# Reading a nanobody interface on a peptidylprolyl isomerase

An arginine sits on a loop of the target, a peptidylprolyl isomerase from the FCB group of bacteria, with acidic and hydrophobic residues nearby. The binder is a nanobody. Every structure and binding effect here is computed, and none is measured.

Target sequence: MRAAHIVVDNEALAEVLLTKAKAGADFSLLARTHSKDPSGSDGGDLGPFKPGDLIPAFEQLVQSLAPGDVGGALKTPRGFHVIKRIY

Starting nanobody: QVQLQESGGGLVQAGGSLRLSCAASGRGVSRIAMGWFRQAPGKEREFVATIDSSGDDTYYTDSVKGRFTISRDNAKNTVYLQMNSLKPDDTAVYYCAATRHSDPIFLSPKFYPYWGQGTQVTVSS

Modelled complex:
Amino acid sequence: MRAAHIVVDNEALAEVLLTKAKAGADFSLLARTHSKDPSGSDGGDLGPFKPGDLIPAFEQLVQSLAPGDVGGALKTPRGFHVIKRIY
Amino acid sequence: QVQLQESGGGLVQAGGSLRLSCAASGRGVSRIAMGWFRQAPGKEREFVATIDSSGDDTYYTDSVKGRFTISRDNAKNTVYLQMNSLKPDDTAVYYCAATRHSDPIFLSPKFYPYWGQGTQVTVSS
Repeated sequence: MRAAHIVVDNEALAEVLLTKAKAGADFSLLARTHSKDPSGSDGGDLGPFKPGDLIPAFEQLVQSLAPGDVGGALKTPRGFHVIKRIY
Repeated sequence: QVQLQESGGGLVQAGGSLRLSCAASGRGVSRIAMGWFRQAPGKEREFVATIDSSGDDTYYTDSVKGRFTISRDNAKNTVYLQMNSLKPDDTAVYYCAATRHSDPIFLSPKFYPYWGQGTQVTVSS
């Protein structure tokens, strides 16, 4: 599997970004503009991963998405994650 | 560039405790997640624990949950692993590692570009 994420510390912003991304907005641009995580400068891309590579909650959300779909917002102590499944 | 150095390993009897330290240096060390991995003889390096850049969020592998505590002191750029109720199966070289991310969601060594040289922990029965 492969996914990208956007991390923000505001729930309302996360919901706006989720809506825009589901409507077809460029996920990489949204990540570069809004994400608080260092990966945002690279479009939020986490690279390829296998089951067991990430914490279960994150992998389960990605597994629930079809390739190309966007999900979330997943709340963590770090903030709110908007997640796109790449494949 | 991040440099990591572990300390605190040694020989301890089963049921005992050890505290490992990982001194970190380099640009941005306070903004990245860090973790501990271990490698027993003849086995692959395995995830033990991770902590986010602020020290508020942690994740542990099931076999150490409730016995080990990861913490960090960003004023000292040091991450700790408090190991209690040690078992012979905990015997390994323990490695400190750091990601390029702030989140403690990475359980695989491939997400950790920075590694210390390791410290030996030996738990005798």

Numbering runs sequentially along each chain. That arginine, target R78, starts out in salt bridges with binder D52 in CDR2 and D103 in CDR3. Further along, CDR3 forms backbone hydrogen bonds with target D53 and I55. Each mutant is built on and compared with the baseline, the best design so far.

## H101L

Problem: Binder H101, in CDR3, hydrogen-bonds to target D37. Does predicted binding go up, down or stay flat with H101L?

Solution: Down. No reliable pose emerges. Leucine cannot make that hydrogen bond and may offer too little in exchange.

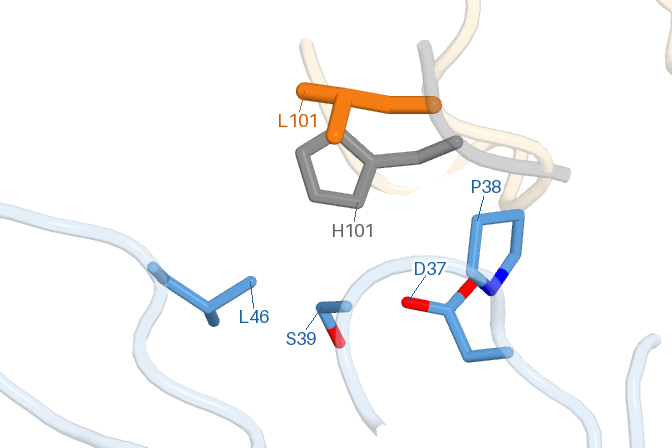
H101L near target D37, P38, S39 and L46, with the old side chain gray, the new one orange and target residues blue. Here and below, any dashes link polar atoms that lie close in one sampled model; the description keeps to bonds found in a majority of the models.

## S102T and F111T

Problem: In CDR3, S102 hydrogen-bonds to target D37 and R78, while F111 rests on target D53 and L54. Are two threonines predicted to strengthen or weaken binding?

Solution: To weaken it. The complex becomes uncertain. A branched side chain could crowd position 102, or losing the ring at 111 could cost packing.

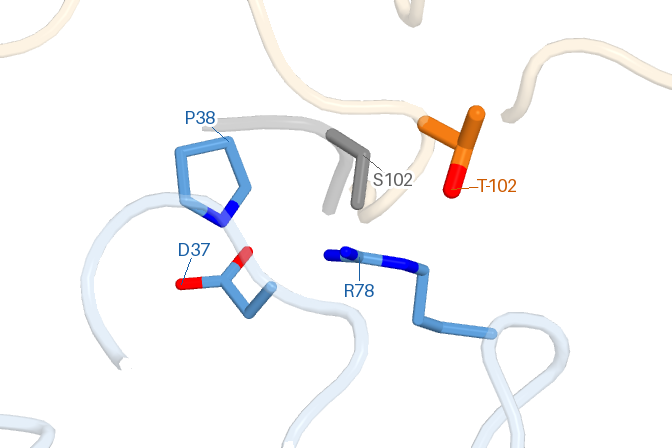
S102T beside target D37, P38 and R78.

## I105E

Problem: Binder I105 packs against target I55 and F58 and pairs its backbone with that isoleucine. Any predicted benefit from I105E?

Solution: None; it is a liability, with no dependable pose. Burying a carboxylate among hydrophobic side chains is probably costly.

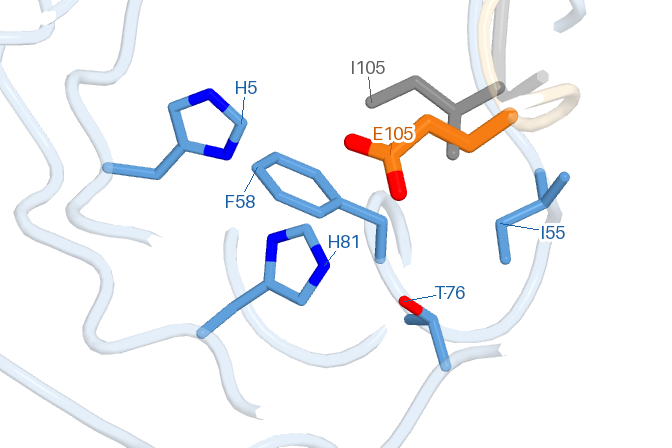
I105E among target H5, I55, F58, T76 and H81.

## D57E and H101Y

Problem: Binder D57, in CDR2, lies on target P77, and binder H101 bonds to target D37. Up, down or flat for predicted binding with D57E and H101Y?

Solution: Up, and this mutant becomes the baseline. Binder E57 still meets target P77, Y101 packs on target S39 and L46, and binder F111 reaches target F49. A broad ring may cover this surface better than histidine or leucine, though either substitution could contribute.

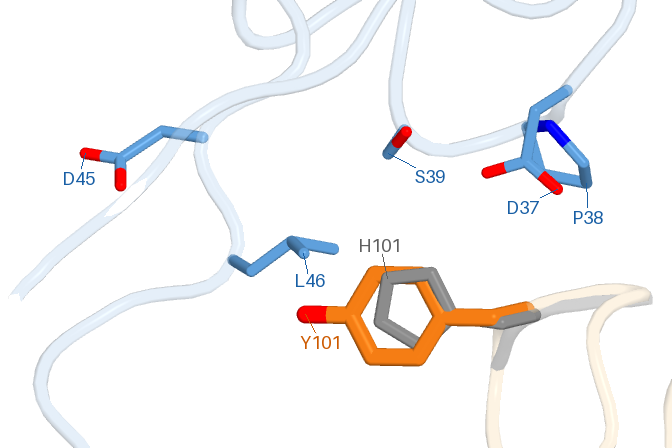
H101Y with target D37, P38, S39, D45 and L46.

## Y59L

Problem: Binder Y59, in CDR2, leans on target I55. Should Y59L strengthen or weaken modelled binding?

Solution: It weakens it sharply, leaving no trustworthy pose. In this baseline, the shorter leucine may fail to replace the ring's support.

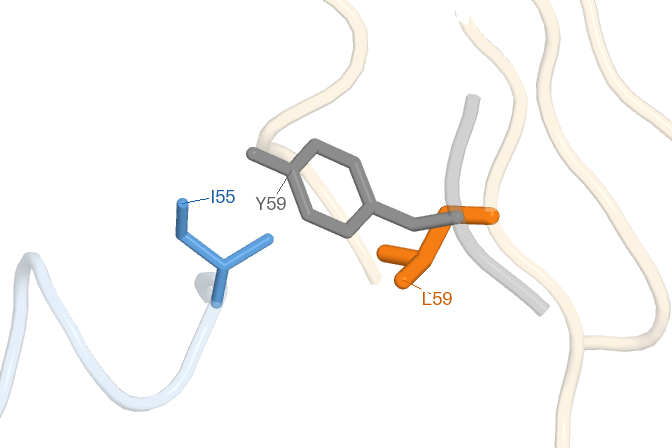
Y59L next to target I55.

## E57Y and S102E

Problem: Binder E57 touches target P77, and binder S102 bonds to target D37 and R78. Is any benefit expected from E57Y with S102E?

Solution: No benefit, no harm, so the baseline stands. Binder Y57 keeps the proline contact. Binder E102 trades serine's hydrogen bonds for a salt bridge to target R78, which binder D52 also bridges, while F111 leaves target F49. Gains and losses plausibly cancel.

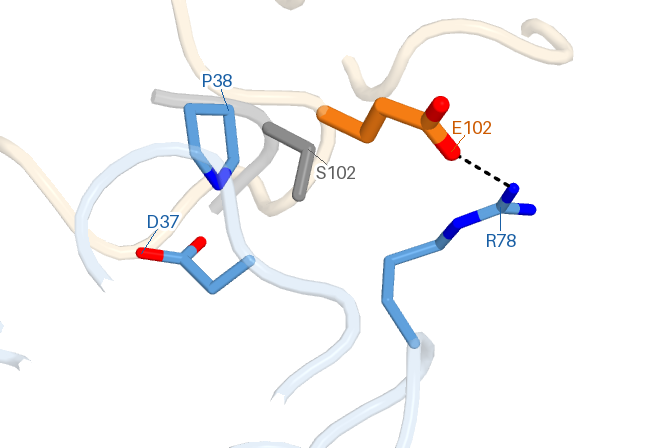
S102E near target D37, P38 and R78.

## Y101L and I105F

Problem: Binder Y101 covers target S39 and L46, and binder I105 meets target I55 and F58. With Y101L and I105F, is predicted binding up, down or flat?

Solution: Far down, with no convincing pose. Leucine at 101 has already fared poorly, and phenylalanine may be too bulky at 105, but their shares cannot be separated.

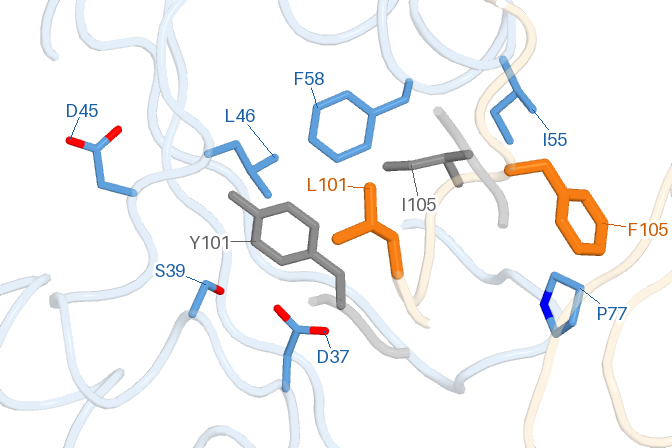
I105F and Y101L amid target D37, S39, D45, L46, I55, F58 and P77.

## S102Y and F106S

Problem: Binder S102 bonds to target D37 and R78, and F106, also in CDR3, packs on target L46 and L54. Do S102Y and F106S strengthen or weaken predicted binding?

Solution: They weaken it greatly, and placement becomes unreliable. Serine probably leaves the two leucines uncovered, while tyrosine may fit poorly at 102.

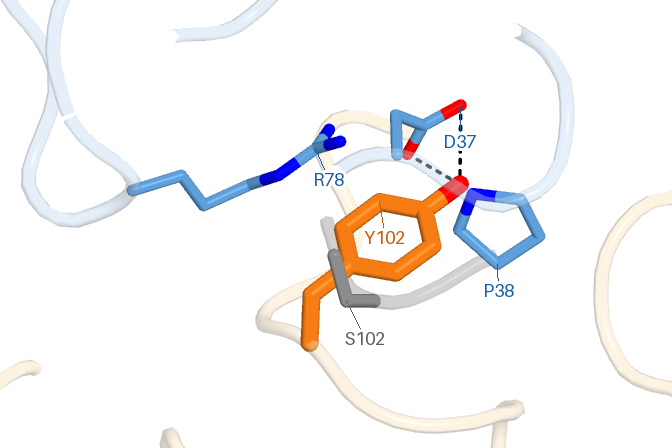
S102Y alongside target D37, P38 and R78.

## P104K and L107Y

Problem: In CDR3, P104 grazes target I55 and R78. Binder L107 lies against target D53, L54 and I55, pairing backbones with the aspartate. Any predicted benefit from P104K and L107Y?

Solution: None; they are a large liability, and no firm pose results. Lysine could repel the target's arginine, or tyrosine could disturb the backbone pairing.

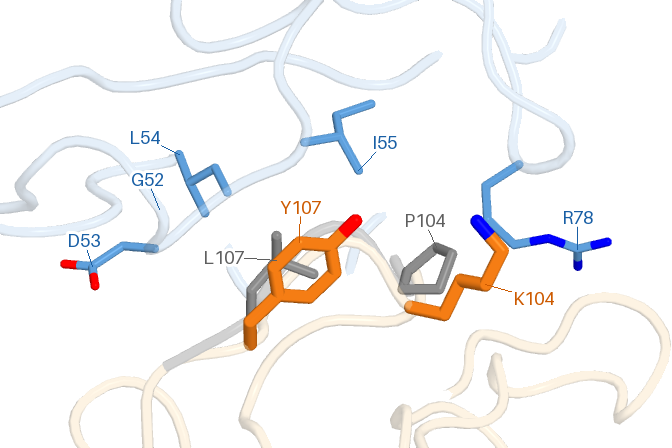
L107Y and P104K with target G52, D53, L54, I55 and R78.

## R100W

Problem: Binder R100, in CDR3, only brushes target P38. Does R100W send predicted binding up, down or nowhere?

Solution: Steeply down, without a credible pose. So faint a contact does not explain this; the arginine may help shape the binder's own loop.

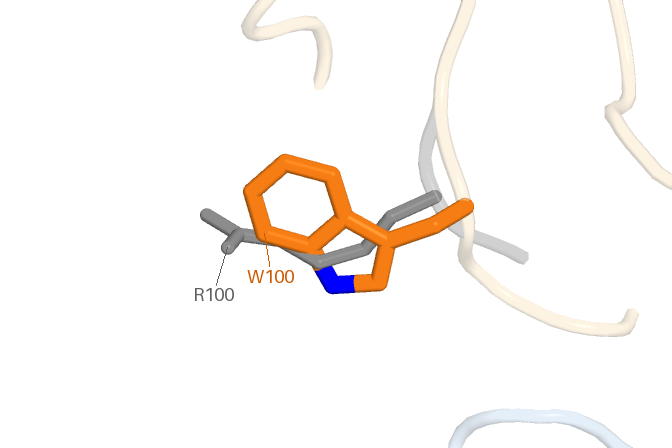
R100W laid onto the earlier design's pose, with no target residue close enough to draw.

## P104A

Problem: Binder P104 lies at the fringe of target I55 and R78. Is P104A predicted to strengthen or weaken binding?

Solution: To strengthen it, giving a new baseline. Alanine only skims target I55, and binder F111 leaves target F49. However, binder R31 now packs on target P38, and binder D52 and S54 gain a salt bridge and a hydrogen bond, respectively, to target R78. Removing proline's ring may let the loops settle without adding bulk.

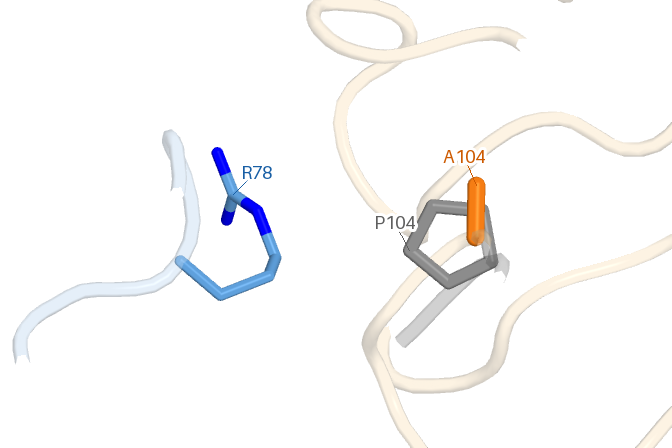
P104A near target R78.

## A104W

Problem: Binder A104 makes only glancing contact with target I55. Any modelled benefit from A104W?

Solution: None; it is a serious liability. Tryptophan packs on target I55 and T76, but binder S54 and D56 lose their bonds to target R78, and binder D103 loses its hydrogen bond to target T76. The large ring seems to displace its polar neighbors.

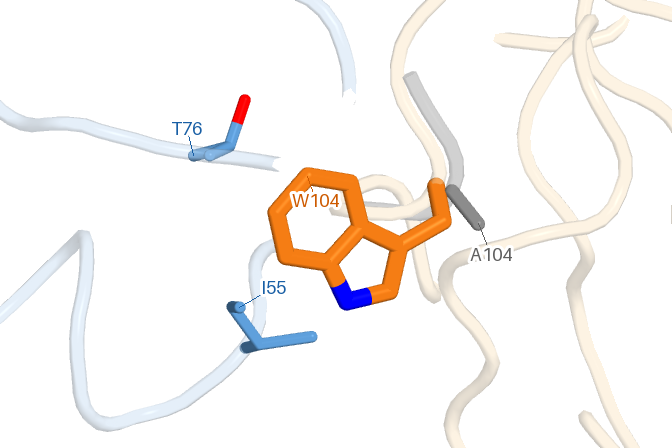
A104W with target I55 and T76.

## R100N and F111L

Problem: Binder R100 skirts target P38 and S39, while binder F111 sits on target D53 and L54. Up, down or flat for predicted binding with R100N and F111L?

Solution: Down by a wide margin. Binder N100 remains peripheral, and L111 loses target L54. Binder K110 gives up its hydrogen bond to the backbone of target P48 and approaches the like-charged target K50, while binder D103 loosens its hold on target T76 and H81. Either substitution might shift CDR3.

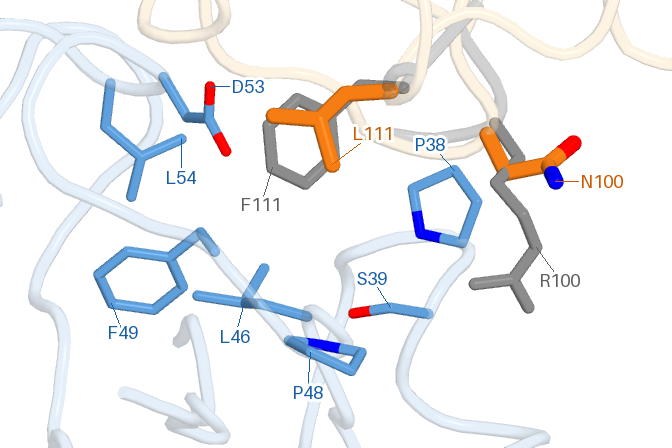
F111L and R100N with target P38, S39, L46, P48, F49, D53 and L54.

## D103N

Problem: Binder D103 hydrogen-bonds to target T76 and H81 and packs on target R78 and H81, close to the like-charged target D37. Does D103N strengthen or weaken computed binding?

Solution: It weakens it. Asparagine keeps both hydrogen bonds and removes the repulsion, yet packing on target H81 disappears, as does binder R31's contact with target P38. A negative charge near the arginine may be worth more than the repulsion costs.

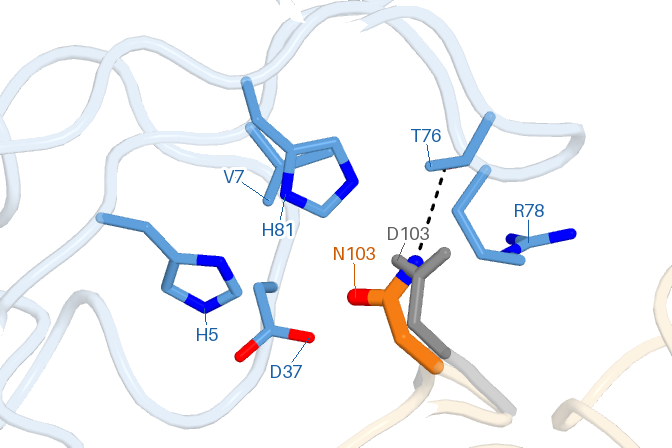
D103N among target H5, V7, D37, T76, R78 and H81.

## E57D and Y59L

Problem: Binder E57 rests on target P77, and binder Y59 on target I55 and P56. Any predicted benefit from E57D with Y59L?

Solution: Yes, and both enter the baseline. Binder D57 keeps target P77, while L59 hardly reaches target I55. Binder Y101 gains a hydrogen bond to the backbone of target D45, though binder D56 and L107 each lose some packing. The contacts do not readily explain the gain. Y59L did badly before, so its effect seems to depend on context, which now includes binder D57 and A104.

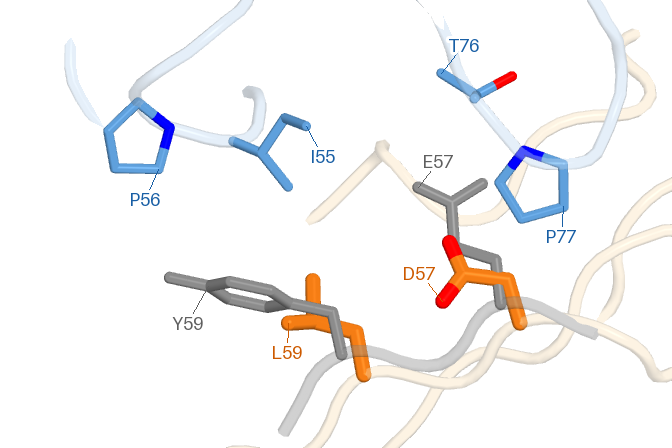
E57D and Y59L near target I55, P56, T76 and P77.

## I32A and D103L

Problem: Binder I32, in CDR1, grazes target P38, and binder D103 bonds to target T76 and H81. Is predicted binding up, down or flat with I32A and D103L?

Solution: Far down. Binder A32 has no lasting contact. Binder L103 packs on target H5, R78 and H81 without aspartate's hydrogen bonds, and binder D56 loses its salt bridge to the arginine. This fits a preference for acid at 103, although I32A may contribute.

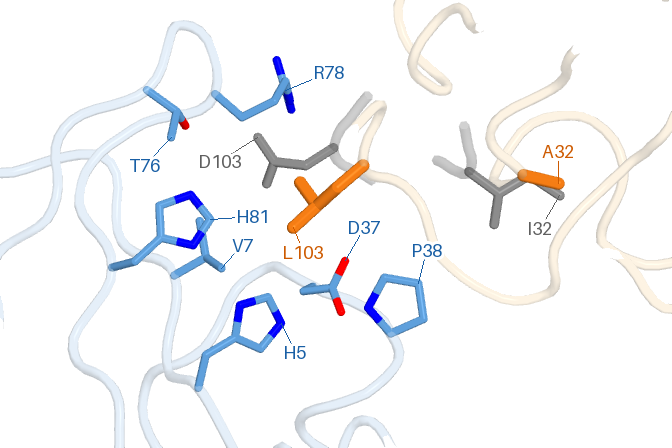
D103L and I32A with target H5, V7, D37, P38, T76, R78 and H81.

## S54D and Y101F

Problem: Binder S54, in CDR2, hydrogen-bonds to target R78. Binder Y101 packs on target S39 and L46 and bonds to the backbone of target D45. Are S54D and Y101F predicted to strengthen or weaken binding?

Solution: To strengthen it, and both are kept. Binder D54 packs against target R78 and forms a salt bridge with it. Binder F101 retains the ring's packing without the hydrogen bond. The added charge pair is a plausible reason, but neither substitution is tested alone.

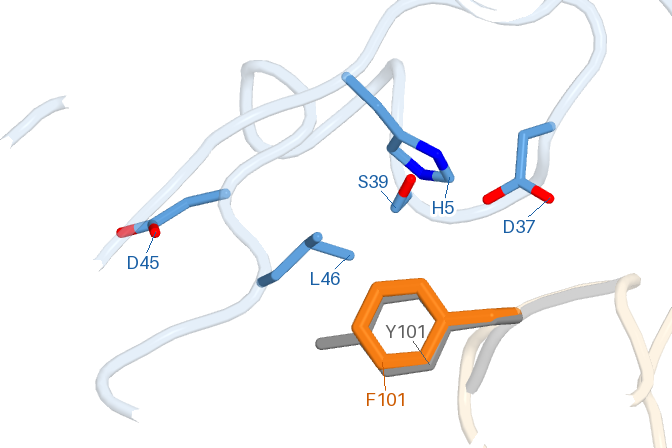
Y101F with target H5, D37, S39, D45 and L46.

## What the target wants

That last mutant is the best overall, carrying S54D, Y59L, H101F and P104A. Its modelled interface is confident, and its predicted binding is far better than the start's.

Final nanobody: QVQLQESGGGLVQAGGSLRLSCAASGRGVSRIAMGWFRQAPGKEREFVATIDSDGDDTLYTDSVKGRFTISRDNAKNTVYLQMNSLKPDDTAVYYCAATRFSDAIFLSPKFYPYWGQGTQVTVSS

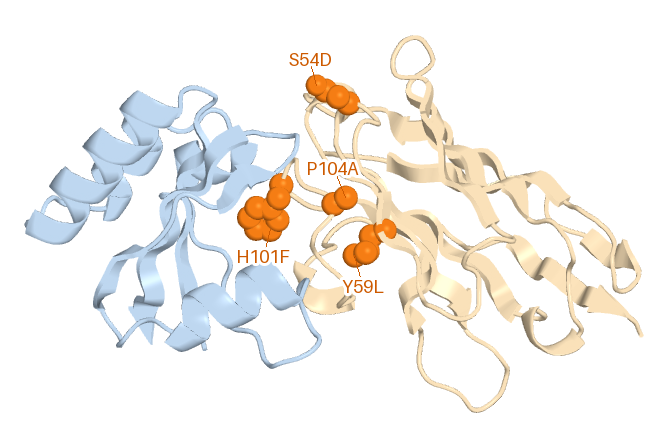
The whole final complex, target pale blue and binder pale orange, with side chains that differ from the start as orange spheres.

The predictions favor acids around target R78: binder D52, D54 and D56 form salt bridges to it, while binder D103 lies against it and hydrogen-bonds to target T76 and H81. Binder S102 holds target D37, though a mutant with glutamate there fares about as well.

They also favor an aromatic ring at binder 101 over target S39 and L46, and a small residue at binder 104. Hydrophobic binder I105, F106, L107 and F111 cover target L46, F49, L54, I55 and F58. Backbone bonds from binder 105, 107 and 108 align CDR3 with target I55 and D53, and binder K110 adds a salt bridge to that aspartate.

The models argue against acid at binder 105, bulk at 104, neutralizing 103 and tryptophan at 100. Shrinking binder F106 or F111 also looks risky, though the evidence comes only from paired substitutions, and leucine at binder 59 is favored only in the right surroundings.